# Side-chain swaps in a minibinder against Symbiodinium poly [ADP-ribose] polymerase

The target is poly [ADP-ribose] polymerase from Symbiodinium.

Target sequence: MKRSGPCSPFRVQTSDRINLLDDEINERYLFHGTNPESAQSIARDLFKMDRAGSCAGSMFGRGIYLAENASKSDEYAKEGAGVYLGLCAMLLCRCAMGEVVTVSQPGDVQETVRAGGYDSVCGDRLAAAGTFREMVFFNEEAVYAEFIVIYTRVFE

Starting minibinder: MSDDKKKKFDAKIQITSGDNVLAEVEASDVKGFDIDVEDNSIDISIKKDDGVETFTIQLSENQ

Predicted complex (target, then binder):
């Protein structure tokens, strides 16, 4: 019996691993939108750089791409098929951002990250609005899929 | 023609960690939602015509 009872802010006793972020490694929660099957696979097996469905080639190179908001991640969520019909999913990931390099131009920055001693990338193309930021990791050990968000949208 | 008005929907949102369901939220007439993680809570914000309704899930040590 280690849980405080009611839903009340504060004073709540938390596990030392649930959502206490480690400032020493610049830890943040970020979102990864995908299809439900991939979400379940990643939640079970974690992200793998050499596996299809775990990382993507995109504007800043082949890596693990995450969004700062669930609403942005929802744009990447794909409805499932078969047993997942009608379901969408995203992963809520604990990410060791570490030293961040911000880039605004397209291009594979994996070498820049490695050579510069950076741990993650903030891709801030068209930064005037700030709405197109993508956080990119080239090290799978920096991204931990801690929560799965499963949801439906039923339109009239 | 453009339908630039997003239709409202009914949503069911479930957040899990491992085998544990931490939250289940149902809402109607939803325009969108967002999720924020704080030191000891998860907030689910439901966007509706007249504002934002927030559901707070207090996290405690799970054993």
């Amino acid at each position: 019996m280690k849980r405080s009872g009611p839903c009340s802010p504060f004073r709540v006793q938390t596990s030392d691993r649930i959502n206490l972020l480690d400032d020493e490694i610049n830890e943040r929660y970020l979102f990864h939108g995908t299809n439900p099957e991939s979400a379940q696979s990643i939640a079970r097996d974690l992200f793998k750089m050499d596996r299809a469905g775990s990382c993507a080639g995109s504007m800043f190179g082949r890596g693990i791409y995450l969004a700062e908001n669930a609403s942005k991640s929802d744009e990447y969520a794909k409805e499932g098929a078969g047993v997942y019909l009608g379901l969408c999913a995203m992963l809520l990931c604990r990410c060791a951002m570490g030293e961040v390099v911000t880039v605004s131009q397209p291009g594979d920055v994996q070498e820049t990250v490695r050579a510069g001693g950076y741990d993650s990338v903030c891709g801030d193309r068209l930064a005037a609005a700030g709405t197109f930021r993508e956080m990119v990791f080239f090290n799978e050990e920096a991204v931990y899929a801690e929560f799965i968000v499963i949801y439906t949208r039923v339109f009239e | 023609m453009s339908d630039d008005k997003k239709k409202k929907f009914d949503a069911k949102i479930q957040i899990t960690s491992g085998d544990n369901v931490l939250a289940e939220v149902e809402a109607s007439d939803v325009k969108g939602f967002d999720i924020d993680v704080e030191d000891n809570s998860i907030d689910i914000s439901i966007k509706k015509d007249d504002g934002v309704e927030t559901f707070t899930i207090q996290l405690s040590e799970n054993q």

All structures and effects described here come from computational prediction, and none has been confirmed by experiment.

## Variant 1: K7R and Q14N

With K7R and Q14N, the binder is more likely to bind than the starting design, by the model. In its loop, binder R7 rests against target F155 as the lysine does. Position 14, in the binder's first strand, keeps its main-chain hydrogen bond to target I150, a bond that needs no particular side chain.

The differences appear elsewhere as the binder shifts. Its F33, I42 and L59 reach target R153, L92 and F147, respectively, while its I13 leaves target Y151 and its D34 lets go of the backbone of target A70 and S71. Neither swap can be credited alone. Both go into the template, the best design so far, on which the next variant is built.

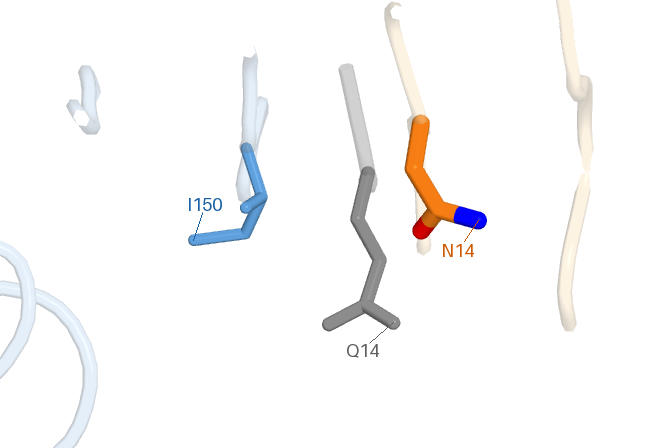
Q14N beside target I150, with the old side chain in gray, the new one in orange and the target in blue. Only one of the repeated predictions is pictured each time, with dashes for its possible hydrogen bonds; only those that persist from model to model count as bonds in the text.

## Variant 2: F9Y, S17R and D39P

Together, F9Y, S17R and D39P are expected to help. Binder Y9 keeps an aromatic ring against target R153 and F155. Further along the first strand, S17 hydrogen-bonds to the backbone of target E146, whereas the longer, positive arginine forms a salt bridge with that glutamate and still lies against target F147. In a binder loop, D39 only grazes target L21 and Y29, while proline settles against target L20.

The binder also moves, reversing the contact gains and losses of variant 1. The charge pair and the nonpolar loop contact are both plausible sources of the benefit. All three swaps join the template.

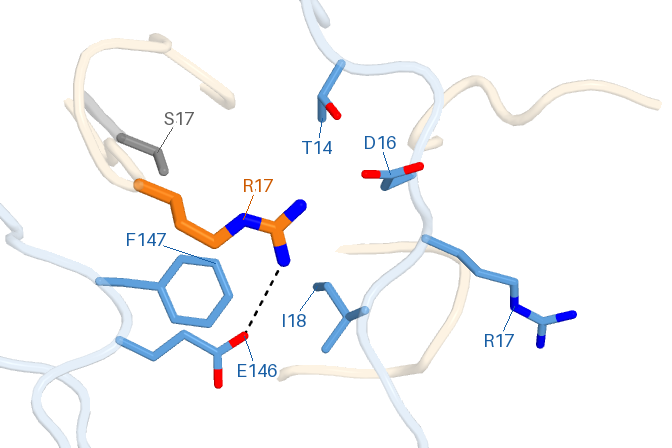
Binder S17R among target T14, D16, R17, I18, E146 and F147.

## Variant 3: F55L and I57M

The pair F55L and I57M is predicted to be harmful. Both positions are in the binder's fifth strand, where neither original residue has a lasting contact with the target. Afterward, binder L55 meets target V12 and M57 brushes it, and the repositioned binder adds a main-chain hydrogen bond from its S60 to target I18.

These added contacts don't explain the decline. The swaps may disturb the binder's own packing, but that is a guess. The template stays as it is.

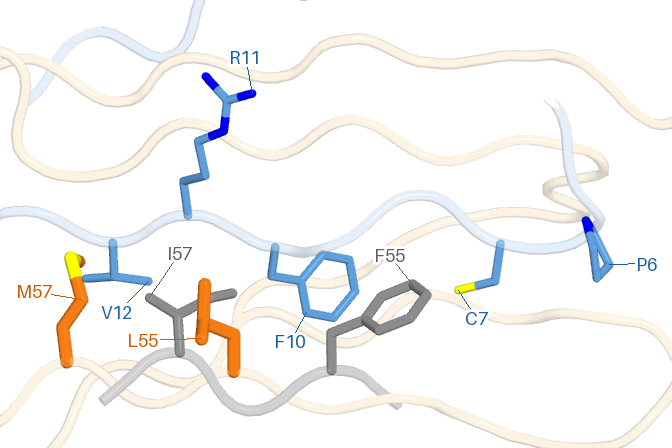
F55L and I57M with target P6, C7, F10, R11 and V12.

## Variant 4: Y9F, R17D and P39D

Combining Y9F, R17D and P39D is expected to hurt badly. Binder F9 still lies against target R153 and F155. Binder D17 keeps target F147 but loses the salt bridge to target E146, and D39 trades the proline's contact with target L20 for a faint touch on I18 and N19.

Putting a negative charge near the target's glutamate is a likely cause, although the other two swaps may share the blame. None is kept.

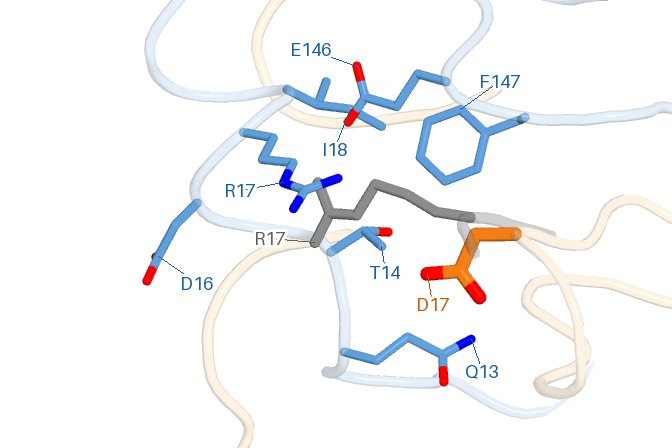
Binder R17D with target residues including D16, I18, E146 and F147.

## Variant 5: F33I

F33I alone makes the design far less likely to bind, by the model. In the binder's third strand, F33 sits against target M90 and Y151. Isoleucine holds no consistent contact there, and the binder changes position.

Being hydrophobic is evidently not enough. A short, branched side chain probably lacks the reach and flat face that let a ring fit against methionine and tyrosine. The template keeps F33.

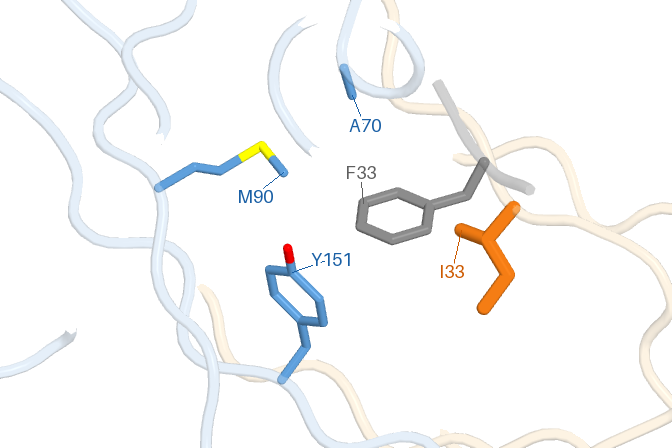
F33I alongside target A70, M90 and Y151.

## Variant 6: E26L

E26L is predicted to be harmless, with no real benefit either. The glutamate, in the binder's second strand, leans on target R3, and leucine gives that up. As the binder adjusts, a backbone hydrogen bond appears between its S41 and target N19. Either the R3 contact is worth little or the new bond offsets its loss. The swap is not carried forward.

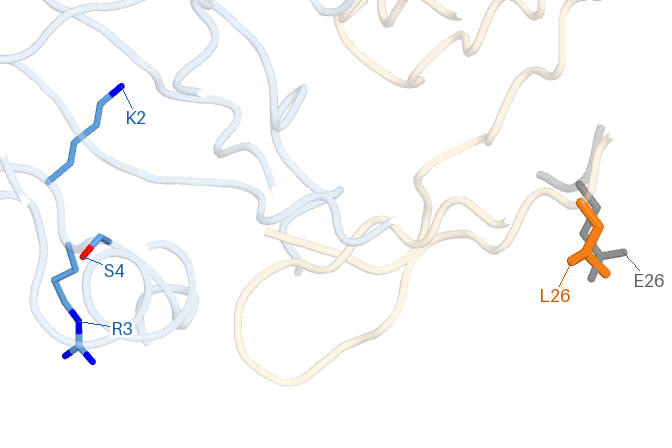
E26L near target K2, R3 and S4.

## Variant 7: F55M

F55M is expected to make little difference. Neither phenylalanine nor methionine at this fifth-strand position holds on to the target, so there is no contact to gain or lose. The ring seems dispensable here, at least when a long, flexible nonpolar chain replaces it. F55 stays in the template.

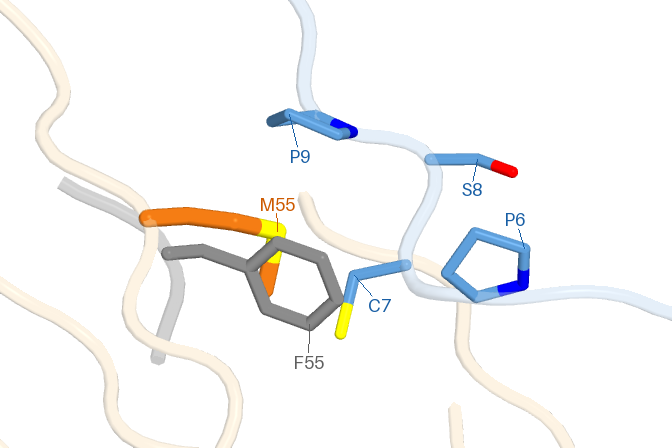
F55M with target P6, C7, S8 and P9.

## Variant 8: L22Q

By the model, L22Q leaves the design about as likely to bind as before. From the binder's second strand, glutamine lies against target F147 just as leucine does, perhaps using the nonpolar stem of its side chain. The binder moves and its L59 loses target I18, at no evident cost. The template retains leucine.

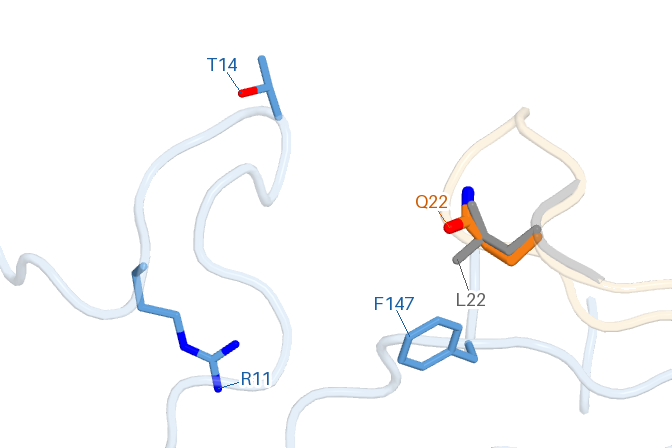
L22Q next to target R11, T14 and F147.

## Variant 9: E26R

The charge reversal E26R is predicted to be harmless. Like leucine at this position, arginine drops the contact with target R3, and this time no new bond appears elsewhere. That suggests binder E26 contributes little, however attractive a glutamate near an arginine may look. The template is unchanged.

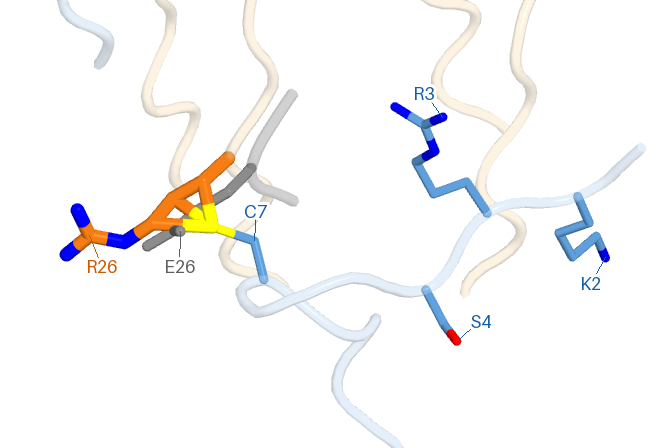
E26R with target K2, R3, S4 and C7.

## Variant 10: Y9I, L22F and I35V

Y9I, L22F and I35V together are predicted to be very harmful. Without its ring, binder position 9 loses target R153 and F155 and only skims V154. In the third strand, binder I35 fits against target F31, A70 and V149, but valine, one carbon smaller, retains only F31. Binder F22 keeps target F147 and adds D16.

The binder shifts as well, taking its D29 away from the like charge of target E156. Lost packing at positions 9 and 35 probably outweighs that relief, though no swap is isolated. All three are dropped.

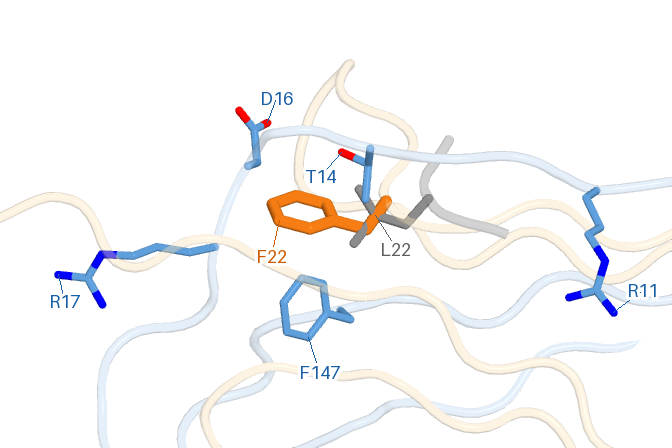
L22F among target R11, T14, D16, R17 and F147.

## Variant 11: P39E

P39E is expected neither to help nor to hurt. The binder loop gives up proline's contact with target L20, and in the shifted complex glutamate only brushes target I18, N19 and L20.

So proline seems optional, and an acid can be tolerated here. This points toward positions 17 and 9 as the trouble in variant 4, with the caution that glutamate and aspartate are not interchangeable. P39 remains.

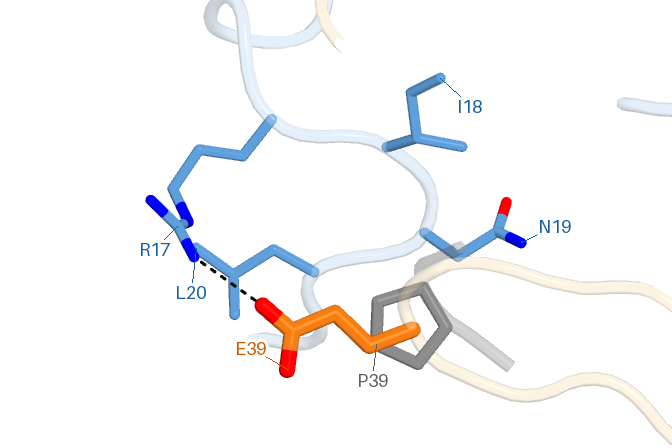
P39E near target R17, I18, N19 and L20, with the old binder overlaid on the new pose.

## Variant 12: A11K

With A11K, the model makes binding much less likely. The small alanine in the binder's first strand hardly meets target T152. Lysine reaches target V154, but the binder is displaced: its D10 loses the main-chain hydrogen bond to V154, and its Y9 comes off target R153.

A new hydrogen bond between binder S41 and target N19 doesn't compensate, nor does separating binder D10 from the like-charged target E156. The long side chain probably pries apart this end of the paired strands. The template keeps alanine.

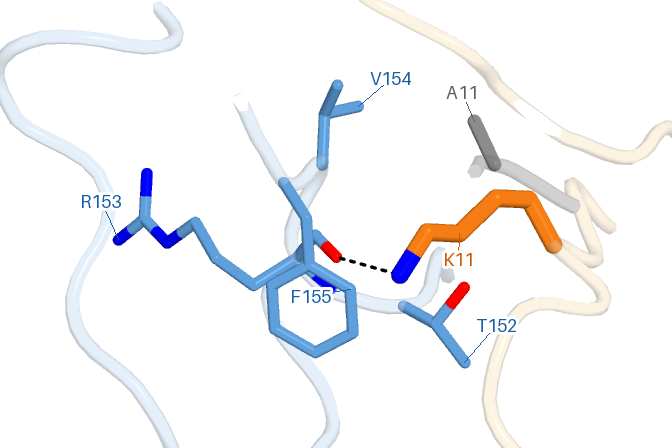
A11K beside target T152, R153, V154 and F155.

## Variant 13: T16W, R17I and E26G

As a set, T16W, R17I and E26G are predicted to be harmless. Binder W16 preserves the main-chain bond to target I148 and adds side-chain packing against it. Binder I17 loses the salt bridge to target E146 but lies against target I18 and F147. Glycine at 26 gives up target R3, and the binder's D29 moves away from target E156.

The salt bridge is thus not indispensable. New hydrophobic contacts may make up for it, something the aspartate in variant 4 doesn't offer. With no net gain, the set is not adopted.

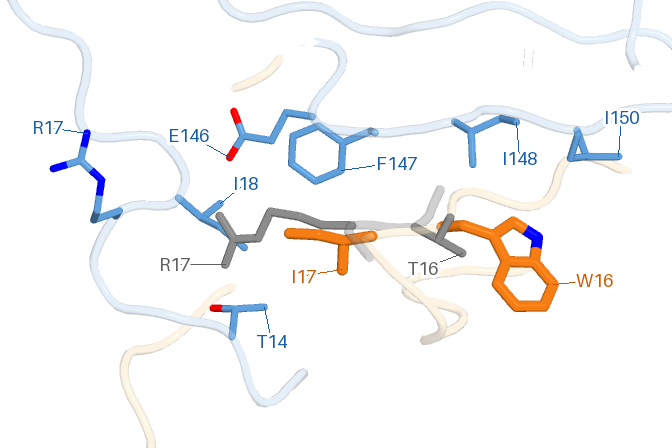
Binder R17I and T16W with target residues including I18, E146, F147 and I148.

## Variant 14: F33P

F33P is expected to hurt severely. The ring that rests on target M90 and Y151 is gone, and the model can no longer place the binder reliably, so new contacts can't be described. Proline also lacks a backbone NH and fits poorly in most strands, so it may distort the binder's third strand on top of removing the packing. F33 stays.

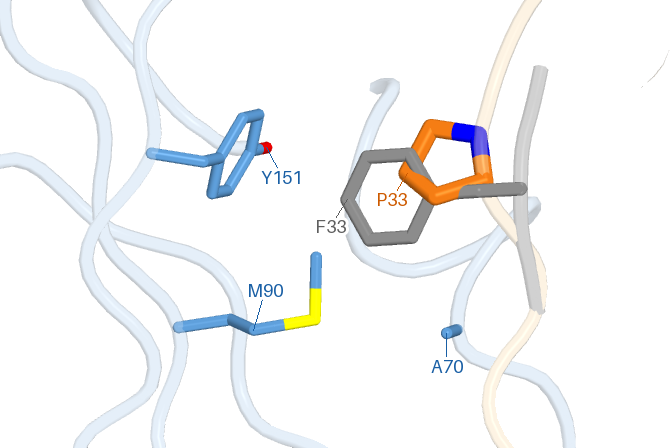
F33P with target A70, M90 and Y151.

## Variant 15: Y9F, E26K and F55L

A design carrying Y9F, E26K and F55L is less likely to bind, by the model. Binder F9 keeps target R153 and F155, K26 loses target R3, and position 55 has no stable contact before or after. The binder shifts, bringing its E61 close to another acid, target D16.

That repulsion may contribute. Other swaps at 26 are tolerated, whereas Y9F and F55L each appear in an earlier unfavorable combination, making them the likelier suspects. Neither is tested alone, and the template takes none of these swaps.

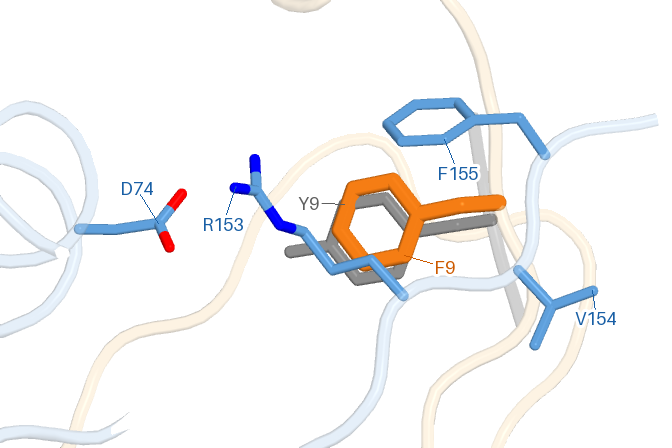
Y9F near target D74, R153, V154 and F155.

## Variant 16: D3Q

No appreciable effect is predicted for D3Q. This loop position near the binder's N-terminus has no persistent target contact with either side chain, which fits the indifference to losing its charge. The template keeps D3.

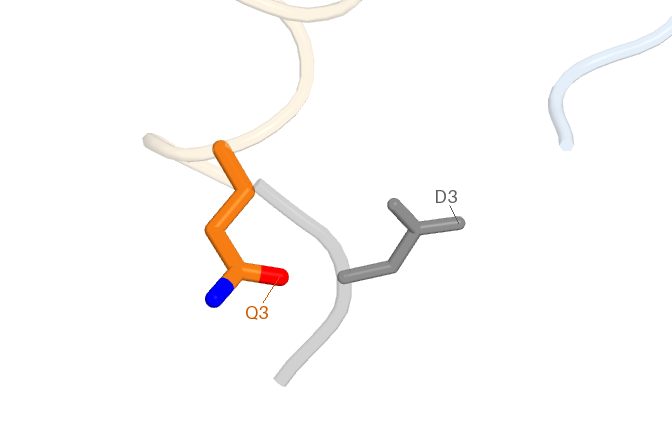
D3Q with the old binder overlaid on the new pose and no target residue close enough to draw.

## Variant 17: K6W and V37D

Swapping in K6W and V37D is predicted to do a great deal of harm. Binder loop position 6 stays unengaged either way. Binder V37, in the third strand, nestles against target I18, Y29 and L92, whereas aspartate makes only glancing contact with target L21, R28 and Y29.

In the rearranged complex, binder I42 and I57 find target Y29 and V12, respectively, but binder K12 loses a hydrogen bond to target T152. The cost of pressing a charged group against a hydrophobic patch is the likeliest explanation, though K6W can't be cleared. Both are discarded.

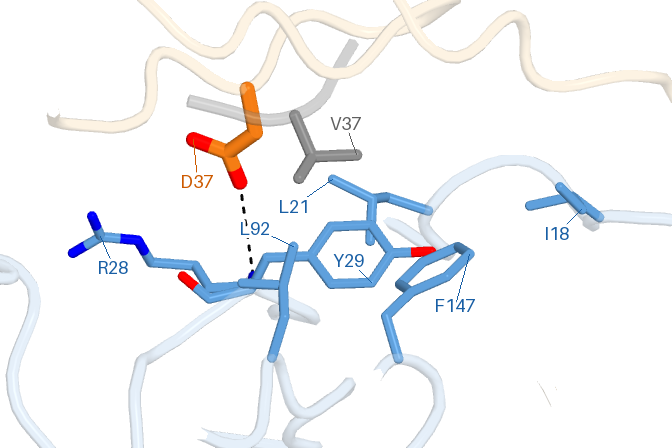
V37D among target I18, L21, R28, Y29, L92 and F147.

## Variant 18: E38Y

E38Y is expected to help. At this position in the binder's third strand, glutamate and tyrosine both just graze target I18, so direct contact doesn't explain the gain.

The effect may be indirect. The binder settles differently, with its R17 gaining a hydrogen bond to the backbone of target S15 and its D29 moving away from the negative target E156. Tyrosine also generally favors strand structure more than glutamate does. The swap joins the template.

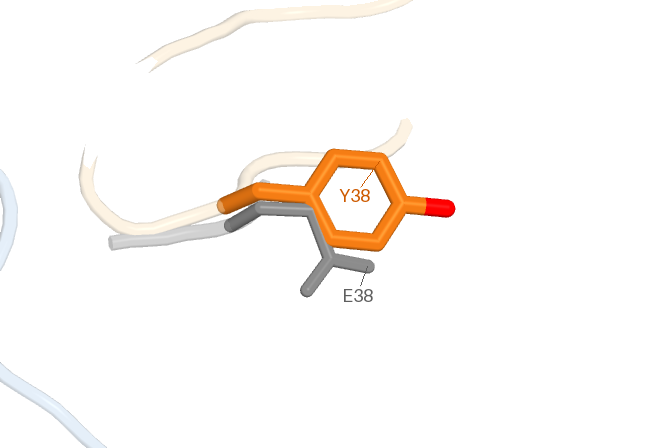
E38Y, with no target residue near enough to be drawn.

## The resulting design

Variant 18 is the best overall, carrying K7R, F9Y, Q14N, S17R, E38Y and D39P. By the model, it is far more likely to bind than the starting design, and its interface is predicted with confidence.

Final sequence: MSDDKKRKYDAKINITRGDNVLAEVEASDVKGFDIDVYPNSIDISIKKDDGVETFTIQLSENQ

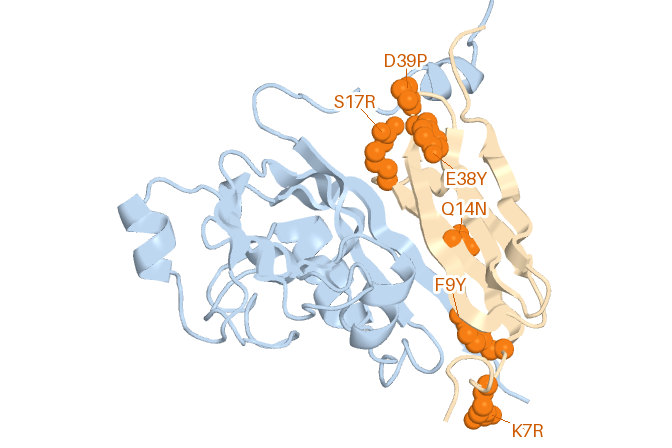
The whole final complex, with the target in pale blue, the binder in pale orange and the side chains that differ from the start as orange spheres.

## What this target wants from a binder

The predictions favor a binder that pairs a strand with the target's C-terminal strand. Binder positions 10, 12, 14 and 16 make main-chain hydrogen bonds to target V154, T152, I150 and I148, while binder I13 and I15 cover target Y151, V149 and F147. Along this strand, the favored designs have an aromatic residue at 9 against target R153 and F155, tyrosine in the best of them, and a small alanine at 11. Arginine at 17 suits target E146, although isoleucine serves about as well in a combination that includes W16.

The binder's third strand supplies the other hydrophobic anchors: a phenylalanine ring at 33 for target M90 and Y151, isoleucine at 35 for target F31, A70 and V149, and valine at 37 for target I18, Y29 and L92. The case is firmest for F33, since the other two change only in combinations. Tyrosine is favored over glutamate at 38 despite making little contact.

The predictions argue against removing the ring at binder position 33 or putting lysine at 11. More tentatively, they disfavor aspartate at 17 or 37, smaller side chains at 9 or 35, and leucine at 55. Binder positions 3, 22, 26 and 39 tolerate the single swaps tried, so they look like the safer places to vary while the paired strand and hydrophobic anchors stay intact.